# Editing a nanobody against a DUF1871 protein

Our target is a DUF1871 domain-containing protein from Staphylococcus massiliensis.

Here is the target sequence: MNNNDLNIELYKLIANWNPMNFDDPTLGDAEVYEVMDQVHQLGEPDKIAHEIQNIYQFSFETTIPYERCKAIADQAVALKSSCKVN

And here is the starting nanobody, numbered sequentially along its chain: QVQLQESGGGLVQAGGSLRLSCAASGSTDSILIMGWYRQAPGKEREFVAAIFSSGFTNYADSVKGRFTISRDNAKNTVYLQMNSLKPEDTAVYYCAVPLSGSDGTIYWGQGTQVTVSS

Here is the predicted structure of the unmutated complex.
Amino acid sequence: MNNNDLNIELYKLIANWNPMNFDDPTLGDAEVYEVMDQVHQLGEPDKIAHEIQNIYQFSFETTIPYERCKAIADQAVALKSSCKVN
Amino acid sequence: QVQLQESGGGLVQAGGSLRLSCAASGSTDSILIMGWYRQAPGKEREFVAAIFSSGFTNYADSVKGRFTISRDNAKNTVYLQMNSLKPEDTAVYYCAVPLSGSDGTIYWGQGTQVTVSS
Repeated sequence: MNNNDLNIELYKLIANWNPMNFDDPTLGDAEVYEVMDQVHQLGEPDKIAHEIQNIYQFSFETTIPYERCKAIADQAVALKSSCKVN
Repeated sequence: QVQLQESGGGLVQAGGSLRLSCAASGSTDSILIMGWYRQAPGKEREFVAAIFSSGFTNYADSVKGRFTISRDNAKNTVYLQMNSLKPEDTAVYYCAVPLSGSDGTIYWGQGTQVTVSS
């Protein structure tokens, strides 16, 4: 999977998660793209999960439970790992 | 730790403009989000605008089209250009930066007063 394909799949994963339950999911696109940046910059799902909490708390004053953020972070890291020869 | 210093507030007539600045210093590695909140007398603090490390921005509905947030990453500084100001924009404006690696803890500046006269 190349980087363009990875970014498409990351966007689908995180946008479909839609933790704020927006009727129009594009209302959360800024936060989705910021989460994607954190997945690219960070390697550890625990760290990614905390930053997801920060992103949504700042924009929407909503603390998403850590375990929900961890589940999406684990899936994102798994997608990222599919782009490596191992 | 991060220290935040706001500037640029003041008194302005309705329809006027102001530009707020907030400089971050200290442990500024990997500042993810920089933004602005405001609090009018007798009201709860409310979100105004944010700019993310991705370059994306988010605005409260009440300021869309009138306010523009930007950042200078080299200076760790966020700006809020406020145009077409209204009396209801009168508030103390606070710079805000979430603490990286935490569960939503936000660092706040001291605030800068913006007063819009009718």

Every structure and binding outcome here is a computed prediction, with no affinity measurement behind it.

## 1. S100R

The binder with S100R is predicted to be a stronger hit than the starting design. In CDR3, the serine donates a hydrogen bond to the target's E51, whereas the arginine only grazes that glutamate. So the direct contacts don't explain the gain, though a positive charge may suit this acidic surface. We carry S100R forward.

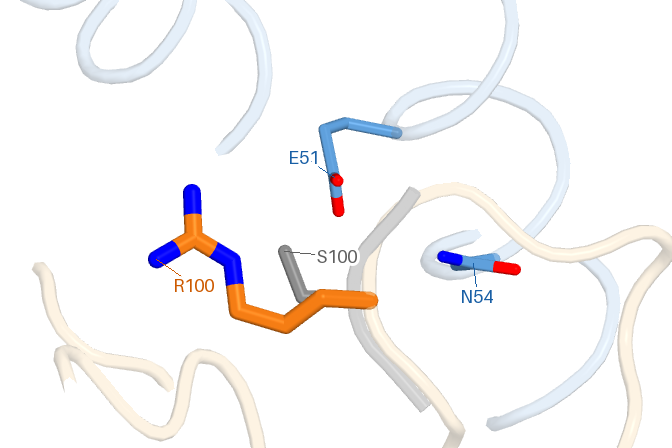
S100R near the target's E51 and N54, with the old side chain in gray, the new one in orange and target residues in blue. These views use one predicted model apiece and draw its polar contacts as dashes; the description keeps to bonds found in a majority of the models.

## 2. L32R

Should we make L32R, predicted recognition of the target deteriorates relative to the best design so far. This CDR1 leucine lightly brushes the target's E34, Q38, E51 and I55. Arginine forms a salt bridge with E51, but over in CDR2 the binder's S54 loses a hydrogen bond to the target's E34. Perhaps the new bridge doesn't pay for that disturbance. We keep the leucine.

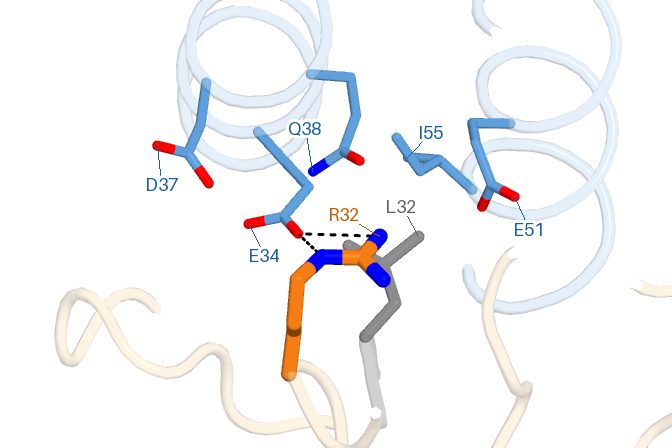
L32R among the target's E34, D37, Q38, E51 and I55.

## 3. L32R+S53P+S54L

Together, L32R+S53P+S54L are expected to improve binding. This time the binder's R32 forms salt bridges with the target's E34 and D37 and rests against Q38. The two CDR2 serines give up their hydrogen bonds to E34, leaving P53 in light contact with E34 and L54 in light contact with D37. In the framework, the binder's F47 gains packing against the target's S59 and E61.

Remember that L32R alone is a predicted loss. A plausible reading is that replacing the serines frees E34 for the arginine, although we can't separate the roles of proline and leucine. All three edits join S100R in the best design so far.

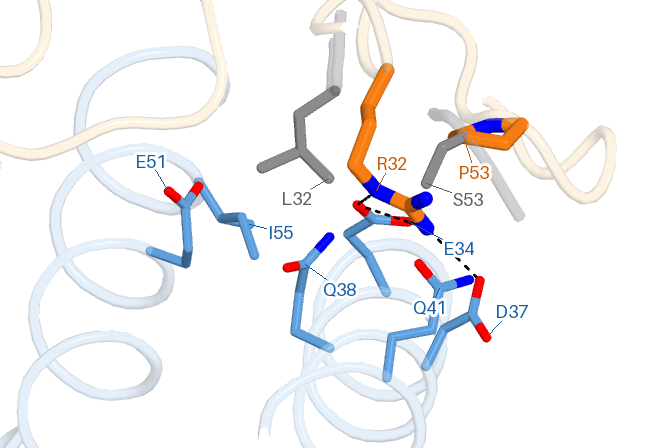
L32R and S53P with the target's E34, D37, Q38, Q41, E51 and I55.

## 4. P98M

With P98M, predicted binding stays about where it is. The CDR3 proline lies against the target's F58, and the longer methionine keeps that contact while reaching N54. There are gains elsewhere, including a backbone hydrogen bond from the binder's G104 to the target's Q57. But the binder's R32 loses its bridge to D37, and its R100 loses contacts with Q41 and E51. The changes seem to cancel, and we stay with proline.

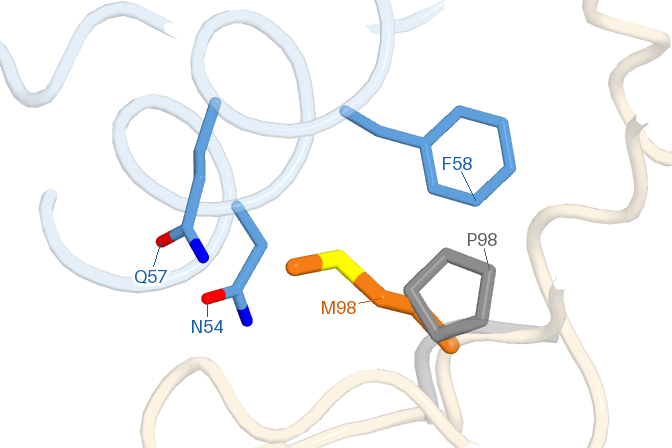
P98M beside the target's N54, Q57 and F58.

## 5. R32L

For R32L, set against the best design so far, the predicted outcome is a large loss. Restoring leucine removes the charge that pairs with the target's E34 and D37, and no reliable bound structure emerges. This isolates the arginine's importance in the present design. With the CDR2 serines already gone, the binder probably has little left to hold that acidic patch. R32 stays.

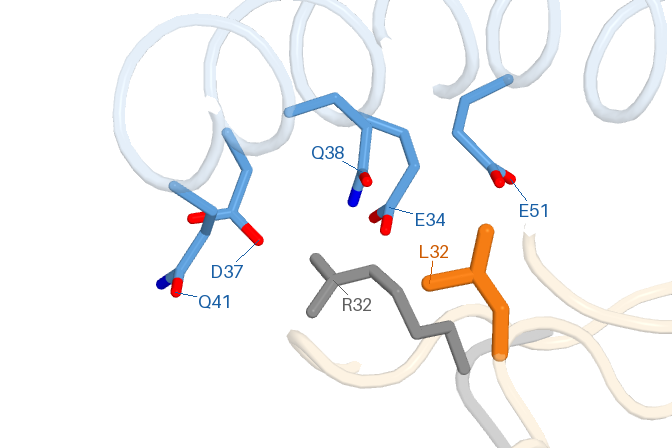
R32L facing the target's E34, D37, Q38, Q41 and E51.

## 6. P53R

The binder with P53R is predicted to be about as good a hit as the best design so far. Where the CDR2 proline just skims the target's E34, arginine makes a salt bridge to D37. Some contacts appear elsewhere, while the binder's R32 loses its packing against Q38. Since R32 already pairs with D37, another positive charge there may add little. We keep P53.

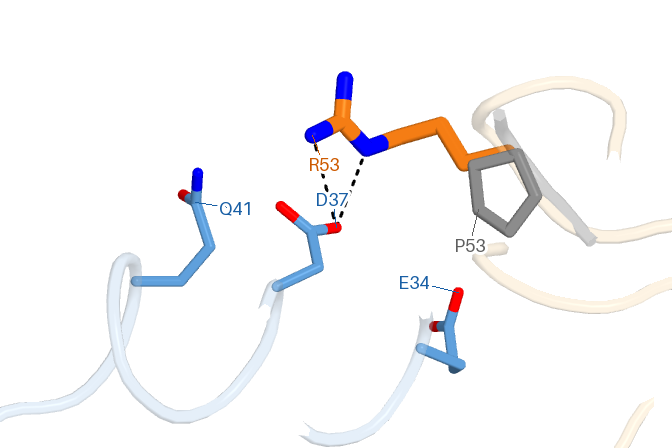
P53R near the target's E34, D37 and Q41.

## 7. G101R

Should we make G101R, predicted recognition deteriorates sharply. This CDR3 glycine uses its backbone to hydrogen bond with the target's E51 and N54. With arginine, the binder can't be placed with any confidence, so we have no new contacts to inspect. Pairing arginine with E51 sounds attractive, but the loop may need glycine's small size and conformational freedom to get this close. The glycine remains.

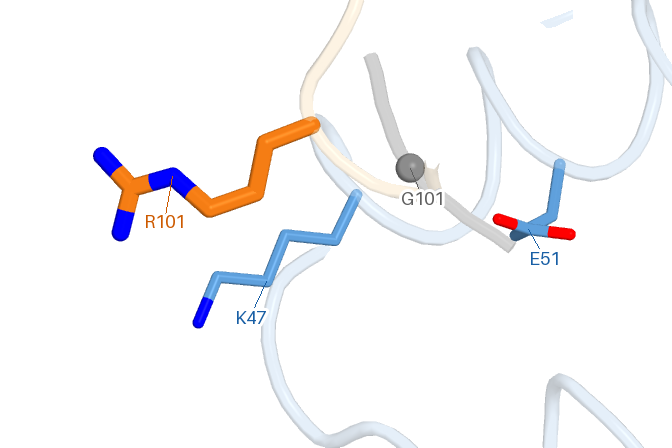
G101R with the target's K47 and E51.

## 8. F52L

F52L is expected to weaken binding greatly. In CDR2, the phenylalanine ring lies across the target's A30, E31 and E34, and the leucine version yields no dependable complex. Both side chains are hydrophobic, so shape is the likely issue. A broad, flat ring can cover the alanine and the nonpolar stems of the glutamates in a way that leucine probably can't. We retain F52.

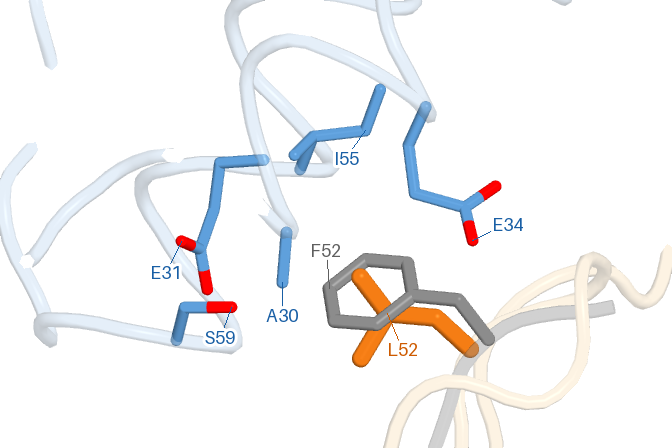
F52L alongside the target's A30, E31, E34, I55 and S59.

## 9. T57A+N58A+P98I

With T57A+N58A+P98I, predicted binding goes down steeply. Beforehand, the binder's T57 in CDR2 hardly contacts the target's A30, its N58 hydrogen bonds to E31, and its P98 sits against the target's F58. Afterwards, there is no trustworthy arrangement to examine. Alanine can't supply the asparagine's hydrogen bond, and isoleucine may crowd the target's ring, but we can't assign blame among these edits. None is kept.

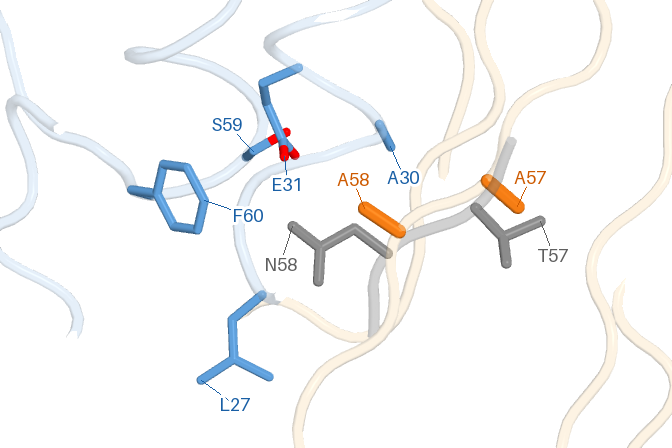
N58A and T57A near the target's L27, A30, E31, S59 and F60.

## 10. P98V

The predicted outcome for P98V, compared with the best design so far, is a heavy loss. We exchange the proline touching the target's F58 for valine, and the bound structure becomes uncertain. Recall that methionine is tolerated here, so neither proline's ring nor small size seems essential. Valine, like isoleucine, branches right next to the backbone, which may be awkward where a flexible methionine can bend away. Proline stays.

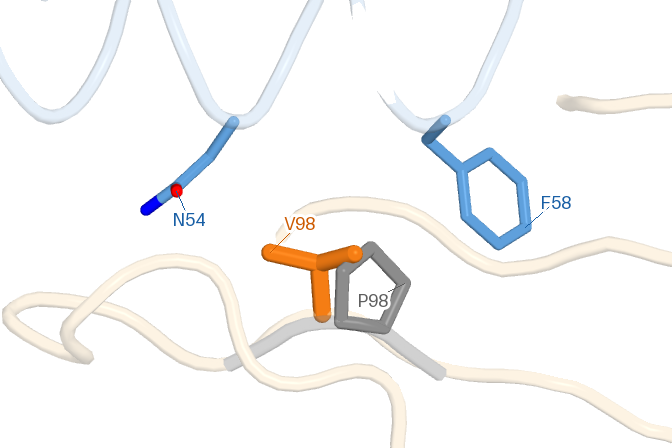
P98V laid onto the earlier design's pose, beside the target's N54 and F58.

## 11. G101P

The binder with G101P is predicted to be a far weaker hit than the best design so far. Glycine's backbone bonds to the target's E51 and N54 are again at stake, and no convincing complex forms. Proline has no amide hydrogen to donate, and it restricts the backbone. Taken with the arginine result, this suggests that the loop needs a conformation or a close approach that glycine allows. We drop the edit.

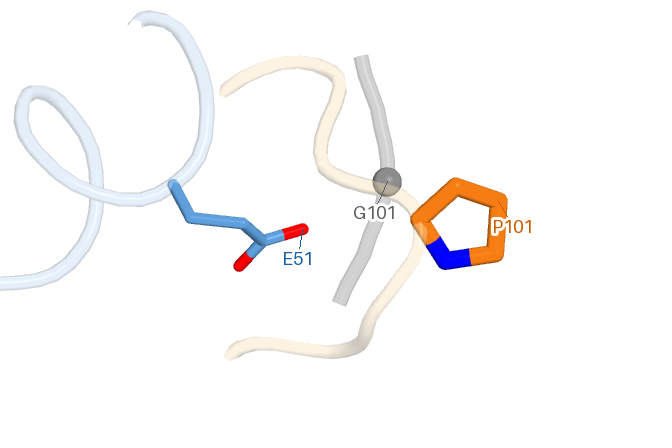
G101P next to the target's E51.

## 12. R32L+N58Y+G101A

Should we make R32L+N58Y+G101A, predicted recognition falls off badly. These edits alter the binder residues that bridge to the target's E34 and D37, hydrogen bond to E31, and make backbone bonds to E51 and N54. The variant has no well-defined placement. R32L alone already gives a large predicted loss, so we learn little about the tyrosine or the alanine. We take none of them forward.

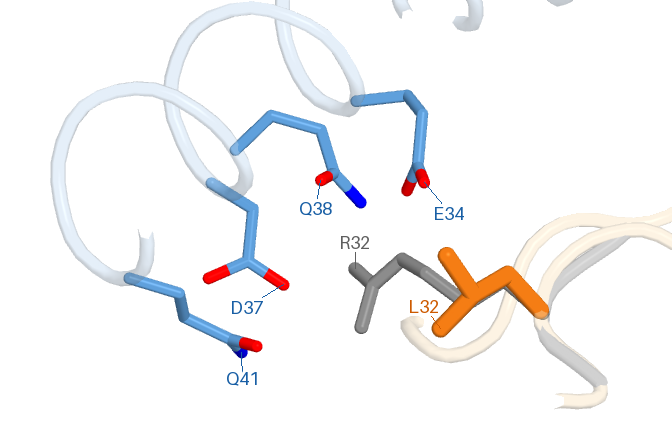
R32L laid onto the earlier design's pose, with the target's E34, D37, Q38 and Q41.

## 13. G35V+T57I+N58V

G35V+T57I+N58V is expected to weaken binding severely. The binder's G35, in CDR1, is in faint contact with the target's F58, as its T57 is with A30, while its N58 hydrogen bonds to E31. With branched hydrophobic residues in all three places, we get no credible bound structure. Crowding at the target's F58 and loss of the polar contact are both possible causes. The set is discarded.

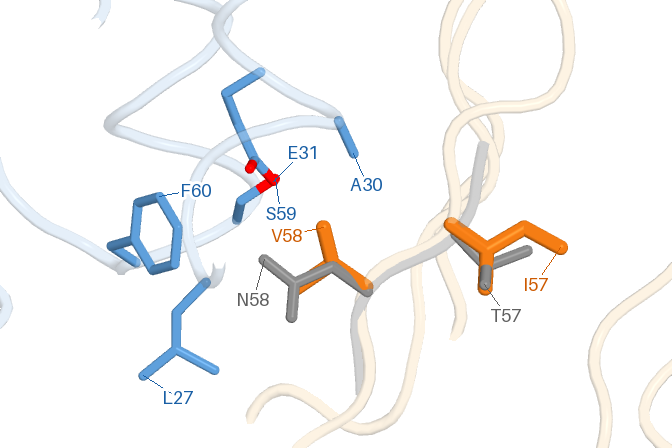
N58V and T57I laid onto the earlier design's pose, near the target's L27, A30, E31, S59 and F60.

## 14. G35A

With G35A, predicted binding drops a long way. We add just a methyl group at a position that scarcely touches the target's F58, and the complex can no longer be modelled reliably. So a light contact need not mean spare room. The absence of a side chain may be what lets the target's ring settle in, or what preserves the binder's local shape. We keep G35.

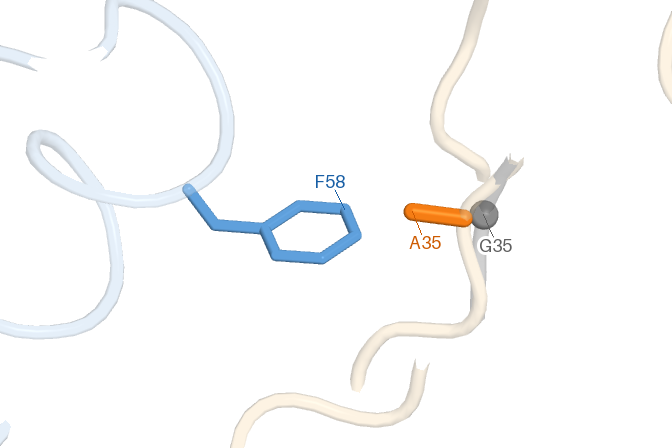
G35A laid onto the earlier design's pose, by the target's F58.

## 15. A96L

For A96L, the predicted outcome against the best design so far is a large loss. This alanine, at the base of CDR3, packs against the target's F58, and leucine leaves us without a dependable structure. Extra hydrophobic bulk can help when there is a cavity to fill. Here, it probably takes space that the target's ring needs. Alanine stays.

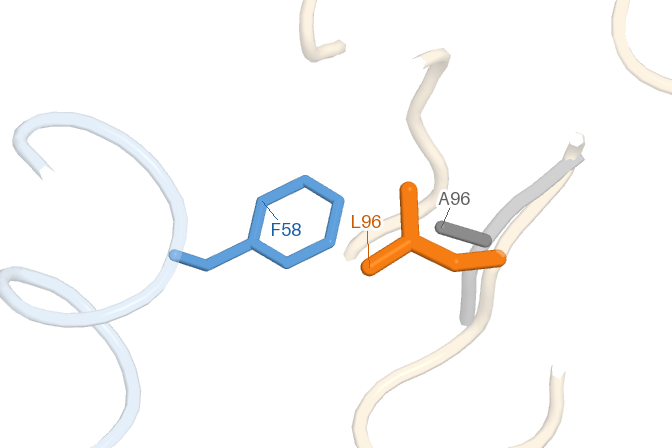
A96L laid onto the earlier design's pose, next to the target's F58.

## 16. G35W

The binder with G35W is predicted to be a much weaker hit than the best design so far. In place of glycine's slight contact with the target's F58, we might imagine aromatic stacking, but no convincing bound arrangement appears. Alanine and tryptophan both fare poorly here, as does the combination containing valine. The simplest inference is that this position has no room for a side chain, and we leave it as glycine.

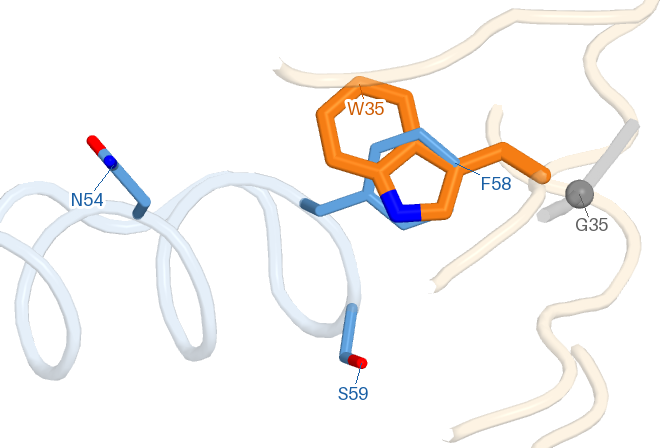
G35W laid onto the earlier design's pose, with the target's N54, F58 and S59.

## 17. I33T

Should we make I33T, predicted recognition of the target improves greatly. The CDR1 isoleucine packs against the target's I55 and F58, and the smaller threonine keeps only F58. But look at the rest of the binder. Its F52 now reaches I55, its F47 makes a backbone hydrogen bond to the target's E61, and its N58 hydrogen bonds to the backbone of the target's L27. Trimming this side chain may let the surfaces seat more closely. I33T joins the best design so far.

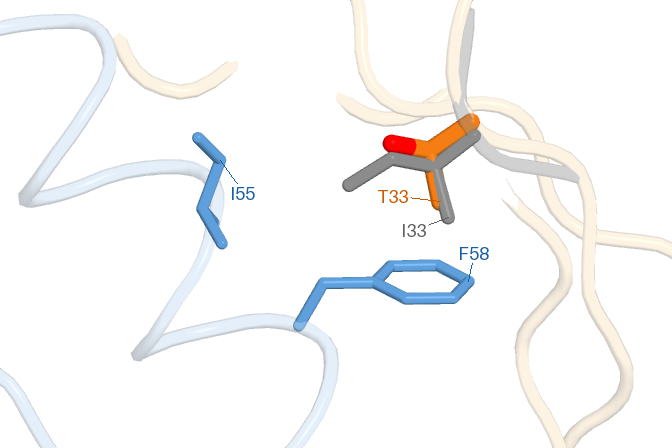
I33T beside the target's I55 and F58.

## 18. R100Q

R100Q is expected to leave binding about as it is. In the current design, this CDR3 arginine hydrogen bonds to the target's Q38 and lies against E51. Glutamine does both, and the binder's I106 gains contact with the target's F58. That refines our reading of S100R, since a long polar side chain seems sufficient here even without a charge. With no clear advantage in switching, we keep R100.

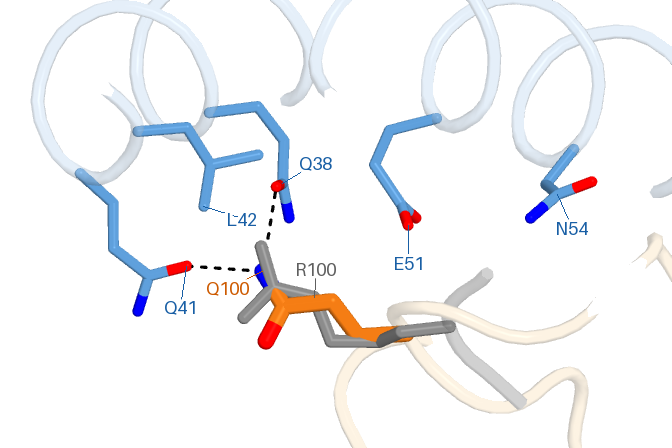
R100Q among the target's Q38, Q41, L42, E51 and N54.

## 19. L99D

With L99D, predicted binding essentially stays put. The CDR3 leucine makes only glancing contact with the target's N54, and the aspartate version hydrogen bonds to it through the backbone. That bond doesn't need any particular side chain, and tolerance of such different chemistry suggests that this one contributes little to the interface. We keep L99.

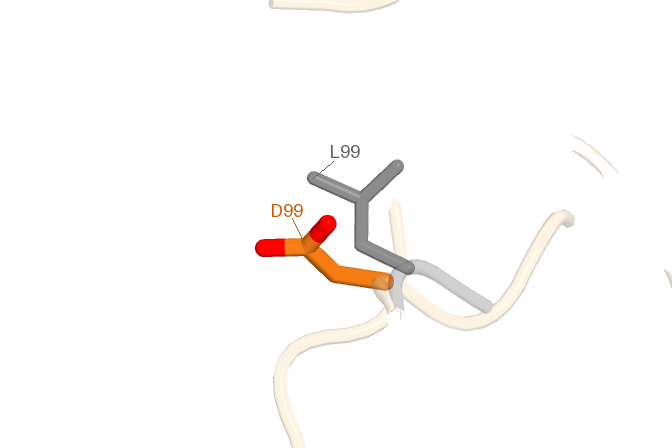
L99D, with no target residue close enough to be drawn.

## What this target wants from a binder

The best design overall is candidate 17, which carries L32R+I33T+S53P+S54L+S100R. It is predicted to bind far better than the starting nanobody, and its interface is modelled with confidence.

Here is its sequence: QVQLQESGGGLVQAGGSLRLSCAASGSTDSIRTMGWYRQAPGKEREFVAAIFPLGFTNYADSVKGRFTISRDNAKNTVYLQMNSLKPEDTAVYYCAVPLRGSDGTIYWGQGTQVTVSS

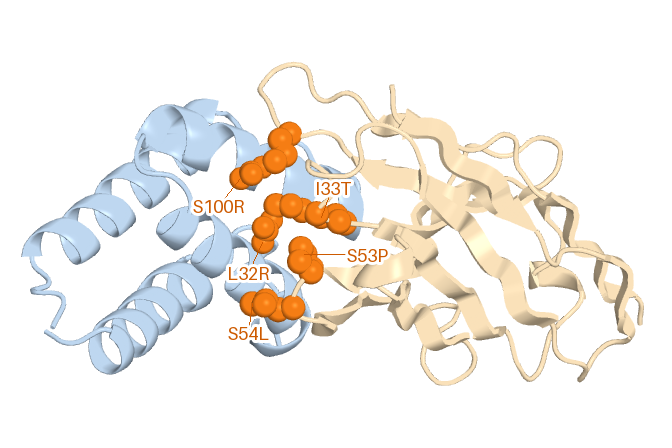
The final complex, with the target in pale blue, the binder in pale orange and the side chains that differ from the start as orange spheres.

First, the predictions favor a snug pocket for the target's F58, lined by the binder's T33, Y37, F47, A50, A96 and P98. Keep glycine at 35 and alanine at 96, and prefer threonine to isoleucine at 33. At 98, proline or methionine serves, while branching next to the backbone looks risky.

Second, they favor arginine at binder position 32, paired with the target's E34 and D37, in the company of P53 and L54. The same arginine is a predicted loss when both serines are still present, and another arginine at 53 adds no clear benefit.

Third, they favor the aromatic ring of the binder's F52 across the target's A30, E31, E34 and I55. Nearby, the binder's N58 hydrogen bonds to the target's E31 and L27 and is prudent to keep, though it is never edited alone. In CDR3, they favor glycine at 101 for its backbone bonds to the target's E51 and N54, and a long polar residue at 100, with more freedom at 99.

What the predictions disfavor, above all, is added bulk at binder positions 35, 96 and 101, and removal of the ring at 52 or the established salt bridges at 32.